The target is an ANR family transcriptional regulator from Morganellaceae, or possibly one domain of it. The site of interest is mostly helical and mixes aromatic and aliphatic side chains with positively charged ones.

Target sequence: MSFIHYAKTASIAERKGLFVEAYKNWLEAVRFARKDVNRRWAECRADYCLKSSGGRRVQVNSPTI

The starting design is a 90-residue minibinder: SLSDEERIEILAERMAKYALSQGIDPQEVFLNADISDPEKVIEVAKKFAPSKKDAATLERLMRRILKESGDEEKLFAVLGMIAQKAKALQ

This is the structural model for those sequences.
Amino acid sequence: MSFIHYAKTASIAERKGLFVEAYKNWLEAVRFARKDVNRRWAECRADYCLKSSGGRRVQVNSPTI
Amino acid sequence: SLSDEERIEILAERMAKYALSQGIDPQEVFLNADISDPEKVIEVAKKFAPSKKDAATLERLMRRILKESGDEEKLFAVLGMIAQKAKALQ
Repeated sequence: MSFIHYAKTASIAERKGLFVEAYKNWLEAVRFARKDVNRRWAECRADYCLKSSGGRRVQVNSPTI
Repeated sequence: SLSDEERIEILAERMAKYALSQGIDPQEVFLNADISDPEKVIEVAKKFAPSKKDAATLERLMRRILKESGDEEKLFAVLGMIAQKAKALQ
């Protein structure tokens, strides 16, 4: 599996409002990103999806990236 | 002389400015794109080119990257760069 595969899957889920599924796939995209700009994009989207899935008070994990 | 990376960065800056001038959010457009197809990635990026000359230059650079590296993630990075630069300009 590649960054592109996970980013596409996450994007589709996010557009459908399936934020838990999108979050999981954006995190996989982060793991496979080889370019910093791609990793940062996926992290930004993962953070958004996590907040959207859990509501308020979700602390995004400290970047271990 | 400018490297391919420097040319891409200049184009991405102009494309981000163009998108903002048109009221377009690049992240939203890219979320709807078929990013698993390199041809579709190139065509989506070209939609943000403010001129036919910029579109042709961008396509030539992206096709060179694909041909020389086979690395589709580098093509996706062009889209990510446009989105990042647009966010920085807001």

All structures and outcomes here are computed predictions, and none comes from an experiment. Each design is built on the current lead, the best design so far, and compared with it. The starting design is the first lead, and it has no reliable predicted placement on the target.

## Design 1: Position 32

Problem: What does N to E at position 32, in the binder's helix 2, do? The asparagine has no dependable contacts.

Solution: The design ranks about level with the current lead and is not kept. E32 hydrogen-bonds to target R15 through its backbone, which needs no particular side chain.

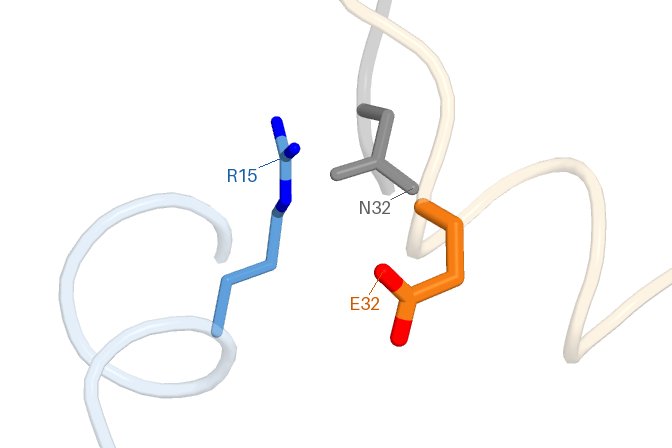
N to E at position 32 beside target R15, with the old side chain gray, the new one orange and the target blue. Each close-up shows one of several predicted models, with close polar atoms joined by dashes; a bond that most other predictions lack is treated as absent in the text.

## Design 2: Positions 32 and 36

Problem: What if N to E at position 32 comes with S to G at loop position 36? Neither old residue has a known partner.

Solution: The predicted effect is neutral, so the lead stays. E32 only grazes target R15, and G36 brushes target I4 and K8, probably too lightly to matter.

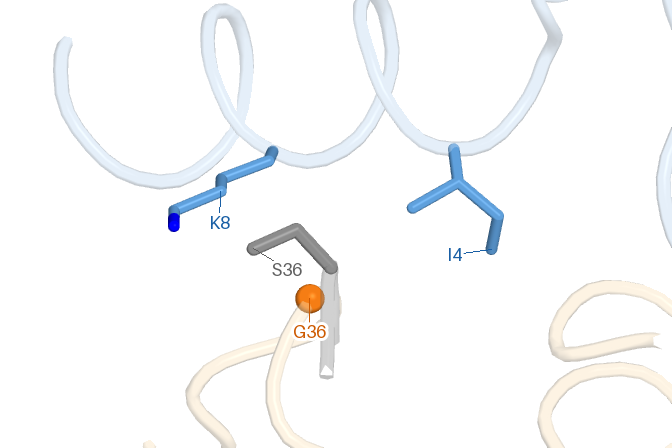
S to G at position 36, with target I4 and K8.

## Design 3: Positions 35 and 76

Problem: How do I to M at loop position 35 and F to M at position 76, in helix 5, fare? The original contacts are undefined.

Solution: The design ranks lower, and its placement is uncertain. Flexible methionines may offer a less defined surface than a branched chain and a ring.

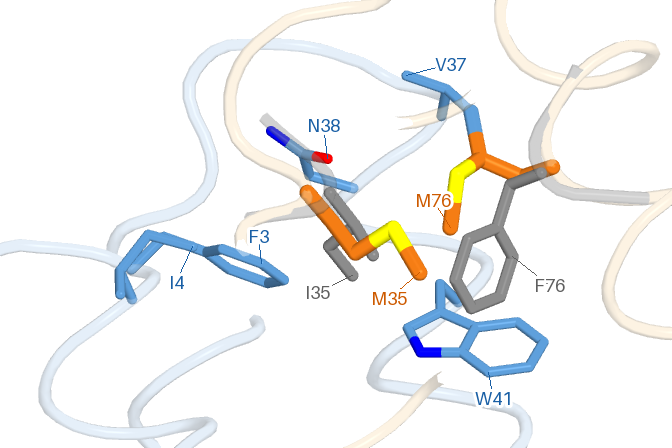
I to M at position 35 and F to M at position 76, with target F3, I4 and W41.

## Design 4: Positions 71 and 73

Problem: Two acids around the start of helix 5 lack established contacts. What follows from D to E at position 71 and E to K at position 73?

Solution: The predicted effect is negative. One replacement lengthens an acid and the other reverses a charge, but with no trustworthy complex, neither can be blamed.

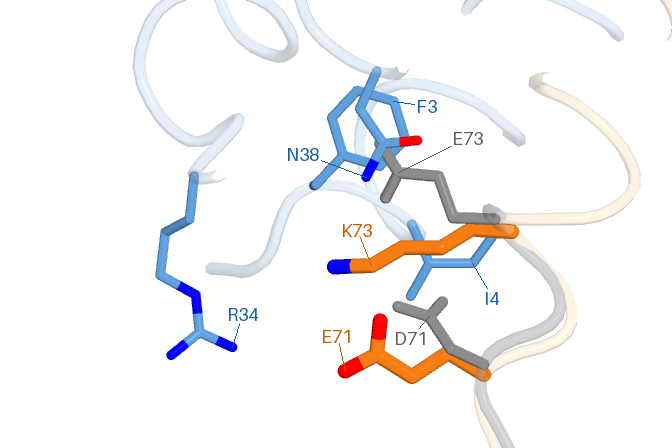
D to E at position 71 and E to K at position 73, with target F3, R34 and N38.

## Design 5: Positions 77 and 81

Problem: Further along helix 5, contacts are equally unclear. What about A to M at position 77 with M to Q at position 81?

Solution: This pair is inferior by the score. It adds bulk at one spot and polarity at another, but yields no reliable interface to explain the loss.

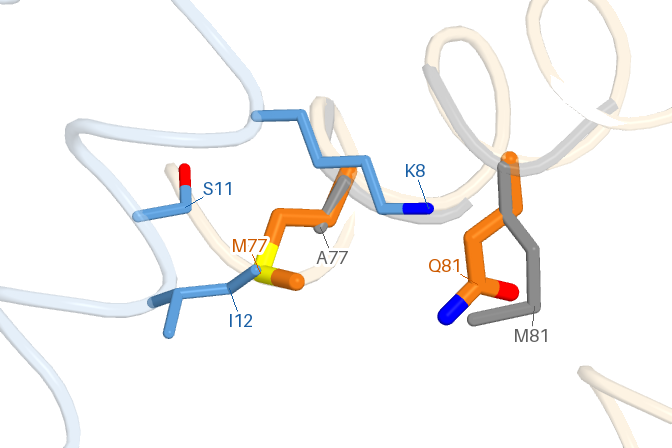
A to M at position 77 and M to Q at position 81, with target K8, S11 and I12.

## Design 6: Positions 15 and 31

Problem: What comes of M to I at position 15, in helix 1, and L to R at position 31, in helix 2? Neither original has an assigned partner.

Solution: The ranking hardly moves, and neither replacement is retained. The binder still has no settled place on the target.

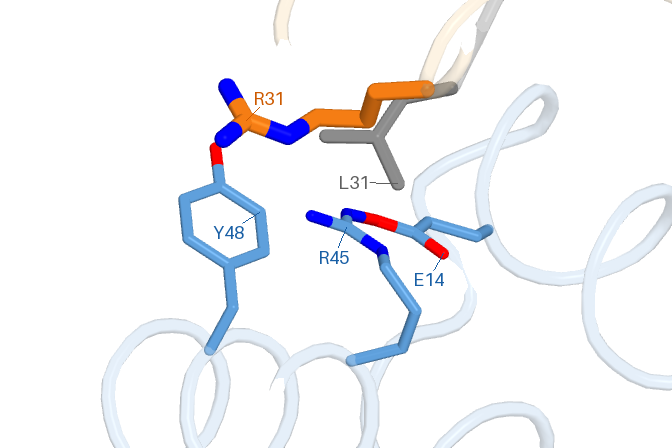
L to R at position 31, with target E14, R45 and Y48.

## Design 7: Positions 28 and 73

Problem: Two glutamates with unknown contacts turn hydrophobic: E to L at position 28, in helix 2, and E to I at position 73. What happens?

Solution: The design ranks below the current lead. Docking stays ambiguous, so contacts cannot say why.

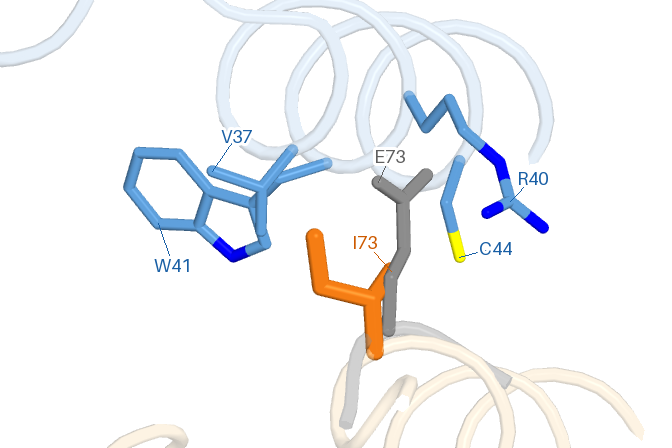
E to I at position 73, with target V37, R40 and W41.

## Design 8: Positions 31 and 32

Problem: How does helix 2 take L to D at position 31 and N to Q at position 32, neighbors with no firm contacts?

Solution: The predicted effect is negative, with no convincing placement. Aspartate tends to weaken helices, which is one possible cause.

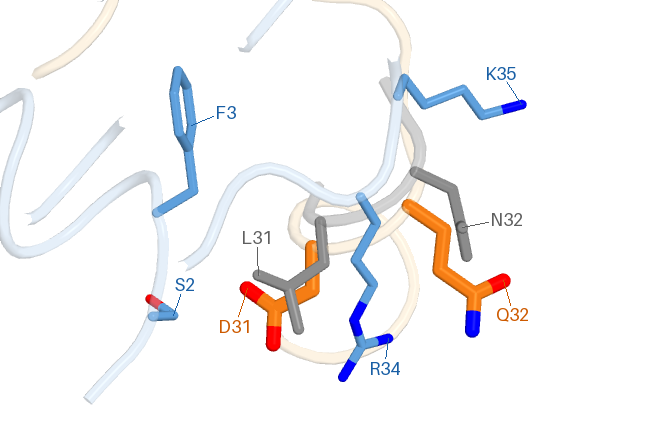
L to D at position 31 and N to Q at position 32, with target F3, R34 and K35.

## Design 9: Position 72

Problem: Binder E72, in helix 5, has no defined partner. What does E to Y at position 72 do alone?

Solution: It ranks lower. Losing the charge or adding the ring could be responsible, and the complex is too uncertain to tell.

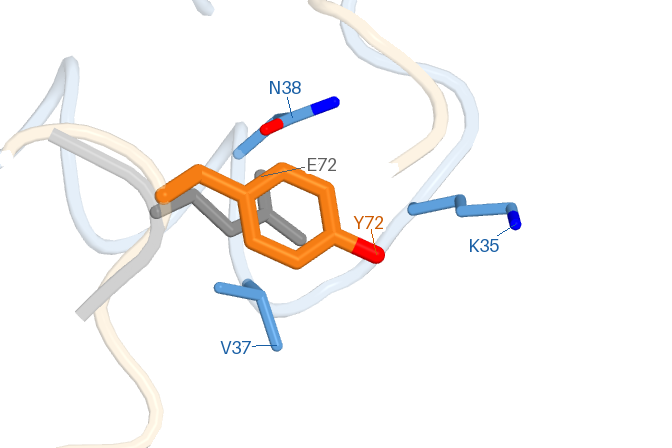
E to Y at position 72, with target K35, V37 and N38.

## Design 10: Positions 72 and 73

Problem: What if these adjacent acids, their contacts unresolved, undergo E to V at position 72 and E to F at position 73?

Solution: The result is inferior by the score and has no dependable orientation. Removing negative charge may suit this basic site poorly.

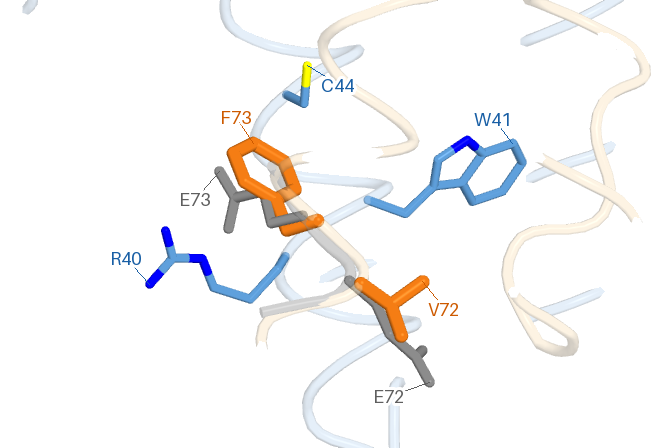
E to V at position 72 and E to F at position 73, with target R40, W41 and C44.

## Design 11: Positions 72 and 80

Problem: What about E to V at position 72 with G to L at position 80, both in helix 5 and without known contacts?

Solution: The pair ranks lower. No credible interface emerges, and the leucine's effect cannot be separated from that of the lost acid.

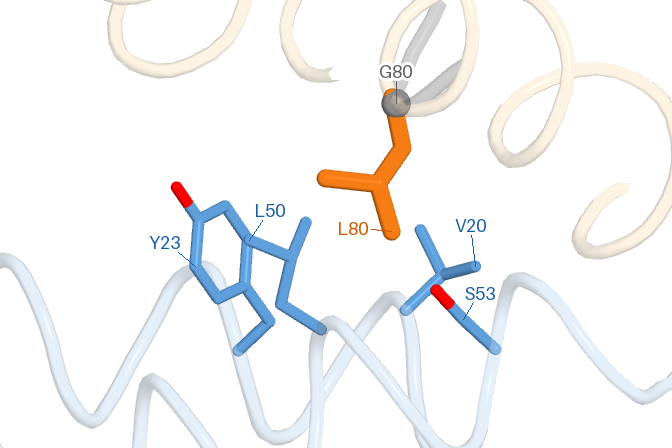
G to L at position 80, with target V20, Y23 and L50.

## Design 12: Positions 31 and 32

Problem: How do L to R at position 31 and N to E at position 32 behave together? The lead defines no contacts for either.

Solution: The design is about equal by the score and is set aside. R31 lies against target R45, where repulsion between like charges may offset the packing. E32 makes no lasting contact.

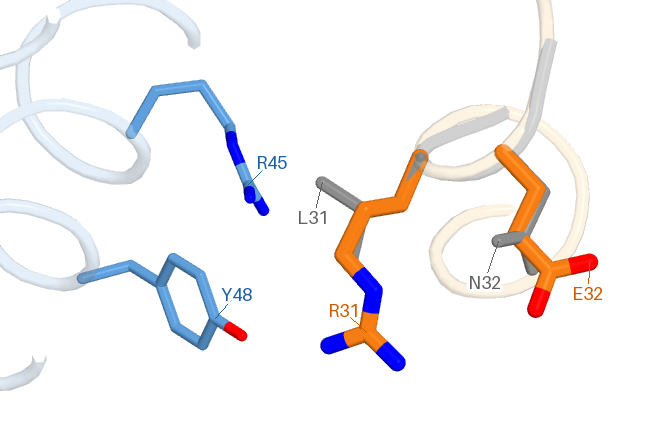
L to R at position 31 and N to E at position 32, with target R45 and Y48.

## Design 13: Positions 76 and 77

Problem: F to V at position 76 and A to F at position 77 shift a ring along helix 5, where partners are undetermined. What is the effect?

Solution: The predicted effect is negative, and placement remains doubtful. One step turns a side chain about 100 degrees around a helix, so the ring may point in a less useful direction.

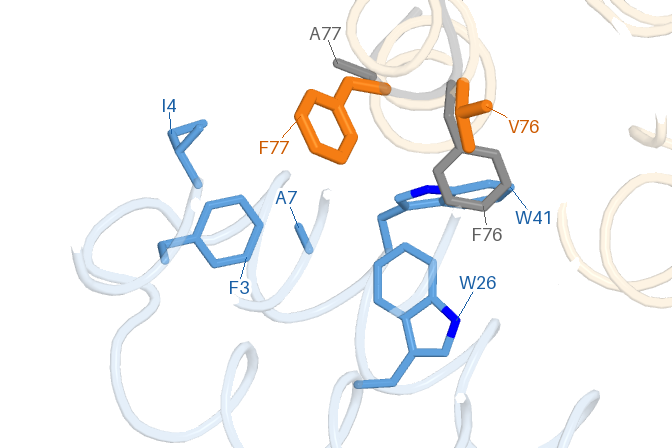
F to V at position 76 and A to F at position 77, with target F3, W26 and W41.

## Design 14: Positions 31 and 72

Problem: Where do L to Y at position 31 and E to L at position 72 land? Neither old residue has reliable contacts.

Solution: They rank lower, leaving the starting design as the current lead. The unsettled complex explains little, though the result echoes the other losses of E72.

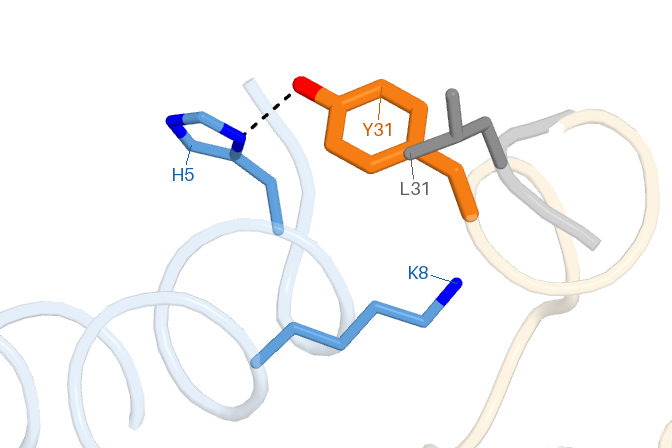
L to Y at position 31, with target H5 and K8.

## Design 15: Positions 83 and 84

Problem: Late in helix 5, two more residues lack defined contacts. What follows from A to M at position 83 and Q to L at position 84?

Solution: The design ranks higher and becomes the current lead. M83 rests on target W41, while L84 nestles against target V37, R40 and W41. Covering this largely hydrophobic patch plausibly anchors the helix, though the credit belongs to the pair.

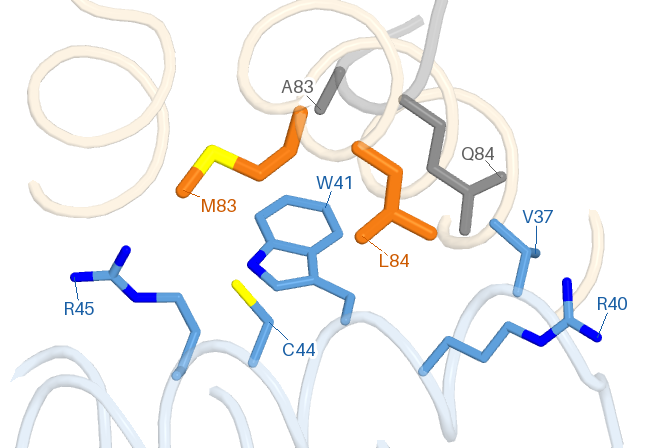
A to M at position 83 and Q to L at position 84, with target V37, R40 and W41.

## Design 16: Positions 32 and 80

Problem: In the current lead, N32 just reaches target R15, and G80 skims target V37 and W41. What do N to E at position 32 and G to A at position 80 do?

Solution: The predicted effect is strongly positive, and both carry forward. E32 still only grazes target R15, but A80 now sits against target V37. Elsewhere, binder I35 gains packing with target A7, and binder S36 packs against and hydrogen-bonds to target K8.

Alanine may steady the helix and fill a small gap. Glutamate may complement the site's positive charge, although it made little difference in the starting design. Neither replacement is tested alone on this lead.

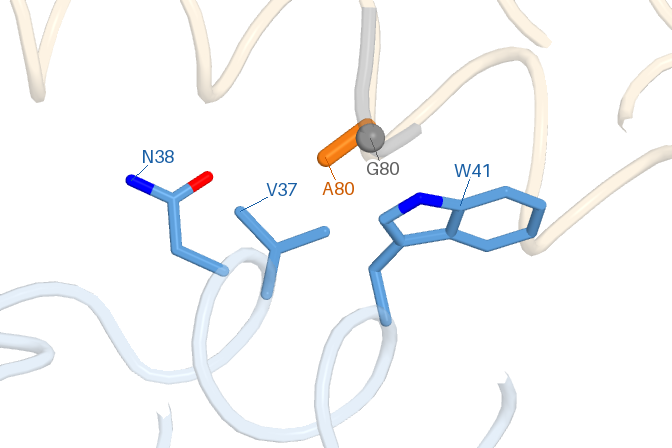
G to A at position 80, with target V37, N38 and W41.

## Design 17: Position 31

Problem: Binder L31 lies against target S11 and E14, and its backbone hydrogen-bonds to target R15. What does L to R at position 31 do here?

Solution: It is superior by the score and becomes the current lead. R31 lies against target F19 and Y48. Binder E28 gains a hydrogen bond to target Y48, binder F30 meets target R45, and binder Q27 trades packing on R45 for a backbone hydrogen bond to it. Target K8 loses a salt bridge with binder D34 and a hydrogen bond with binder S36.

Arginine's long chain and flat tip suit aromatic surfaces, which may explain the gain. Designs 6 and 12 included it without benefit, so it probably needs an interface that is already anchored.

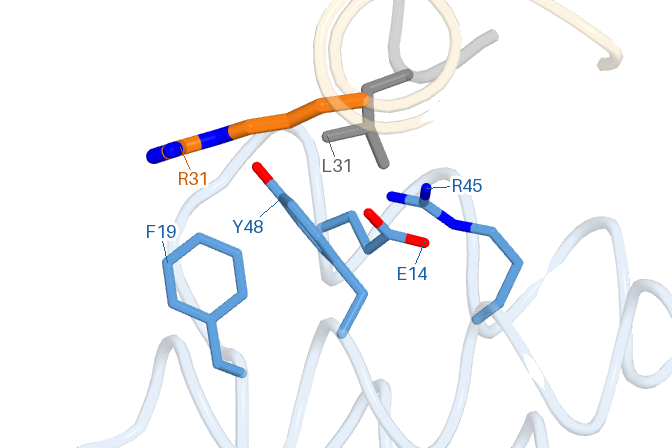
L to R at position 31, with target E14, F19, R45 and Y48.

## Design 18: Positions 26 and 73

Problem: Binder P26, in helix 2, lightly touches target W41. Binder E73 packs against target F3 and R34, forms a salt bridge with R34 and hydrogen-bonds to that residue's backbone, while its own backbone bonds to target N38. What comes of P to L at position 26 and E to R at position 73?

Solution: The design ranks far lower, loses its reliable placement and is dropped. Putting a positive charge beside target R34 likely disrupts that network, though the proline replacement may contribute.

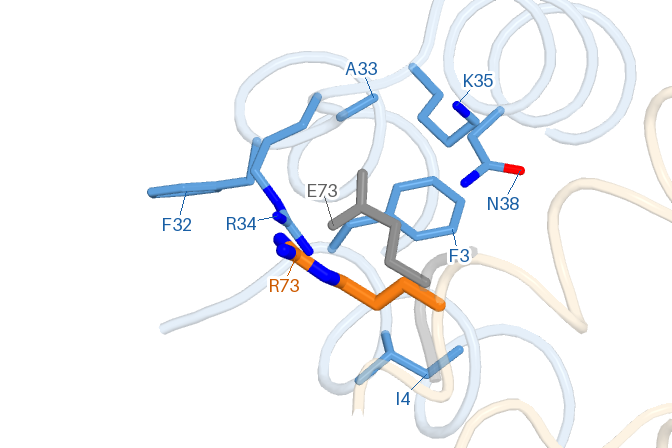
E to R at position 73, overlaid on the lead's complex, with target F3, R34 and N38.

## What this target wants

Design 17 is the best overall, ranking far higher than the start, with a confidently predicted interface. It carries L to R at position 31, N to E at position 32, G to A at position 80, A to M at position 83 and Q to L at position 84.

Final sequence: SLSDEERIEILAERMAKYALSQGIDPQEVFREADISDPEKVIEVAKKFAPSKKDAATLERLMRRILKESGDEEKLFAVLAMIMLKAKALQ

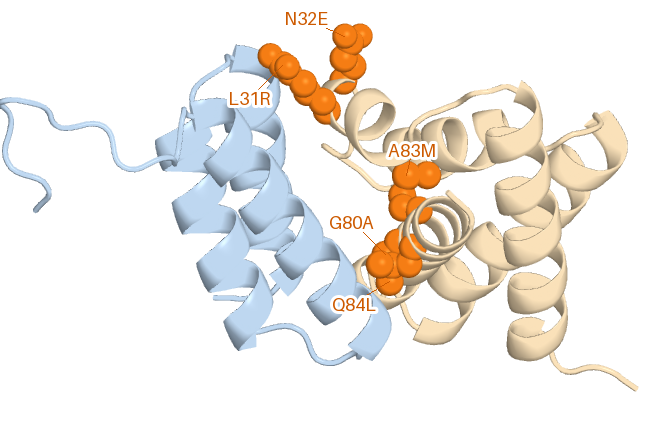
The whole final complex, with the target pale blue, the binder pale orange and side chains that differ from the start as orange spheres.

The predictions favor a hydrophobic face on the binder's helix 5, centered on target W41 and V37. That means a small alanine at 80 and larger nonpolar side chains at 83 and 84, plus an aromatic F76 that also reaches target F3 and I4. Near the start of that helix they favor acids, with binder D71 and E73 pairing with target R34, and binder E72 with target K8.

On helix 2, they favor an aromatic F30 against target W26, W41 and R45, arginine at 31 against target F19 and Y48, and polar residues at 27 and 28 that hydrogen-bond to target R45 and Y48. In the following loop, the binder's acidic D34 pairs with target R15, and its hydrophobic I35 covers target A7, K8 and S11.

The predictions mainly discourage giving up the acids at 72 and 73. Every design that does so ranks lower, although only position 72 is tested alone. Designs that replace F76 or enlarge A77 also rank lower, always alongside a second change. Finally, a replacement that looks neutral in a poorly placed binder can be worth trying again once an interface has formed.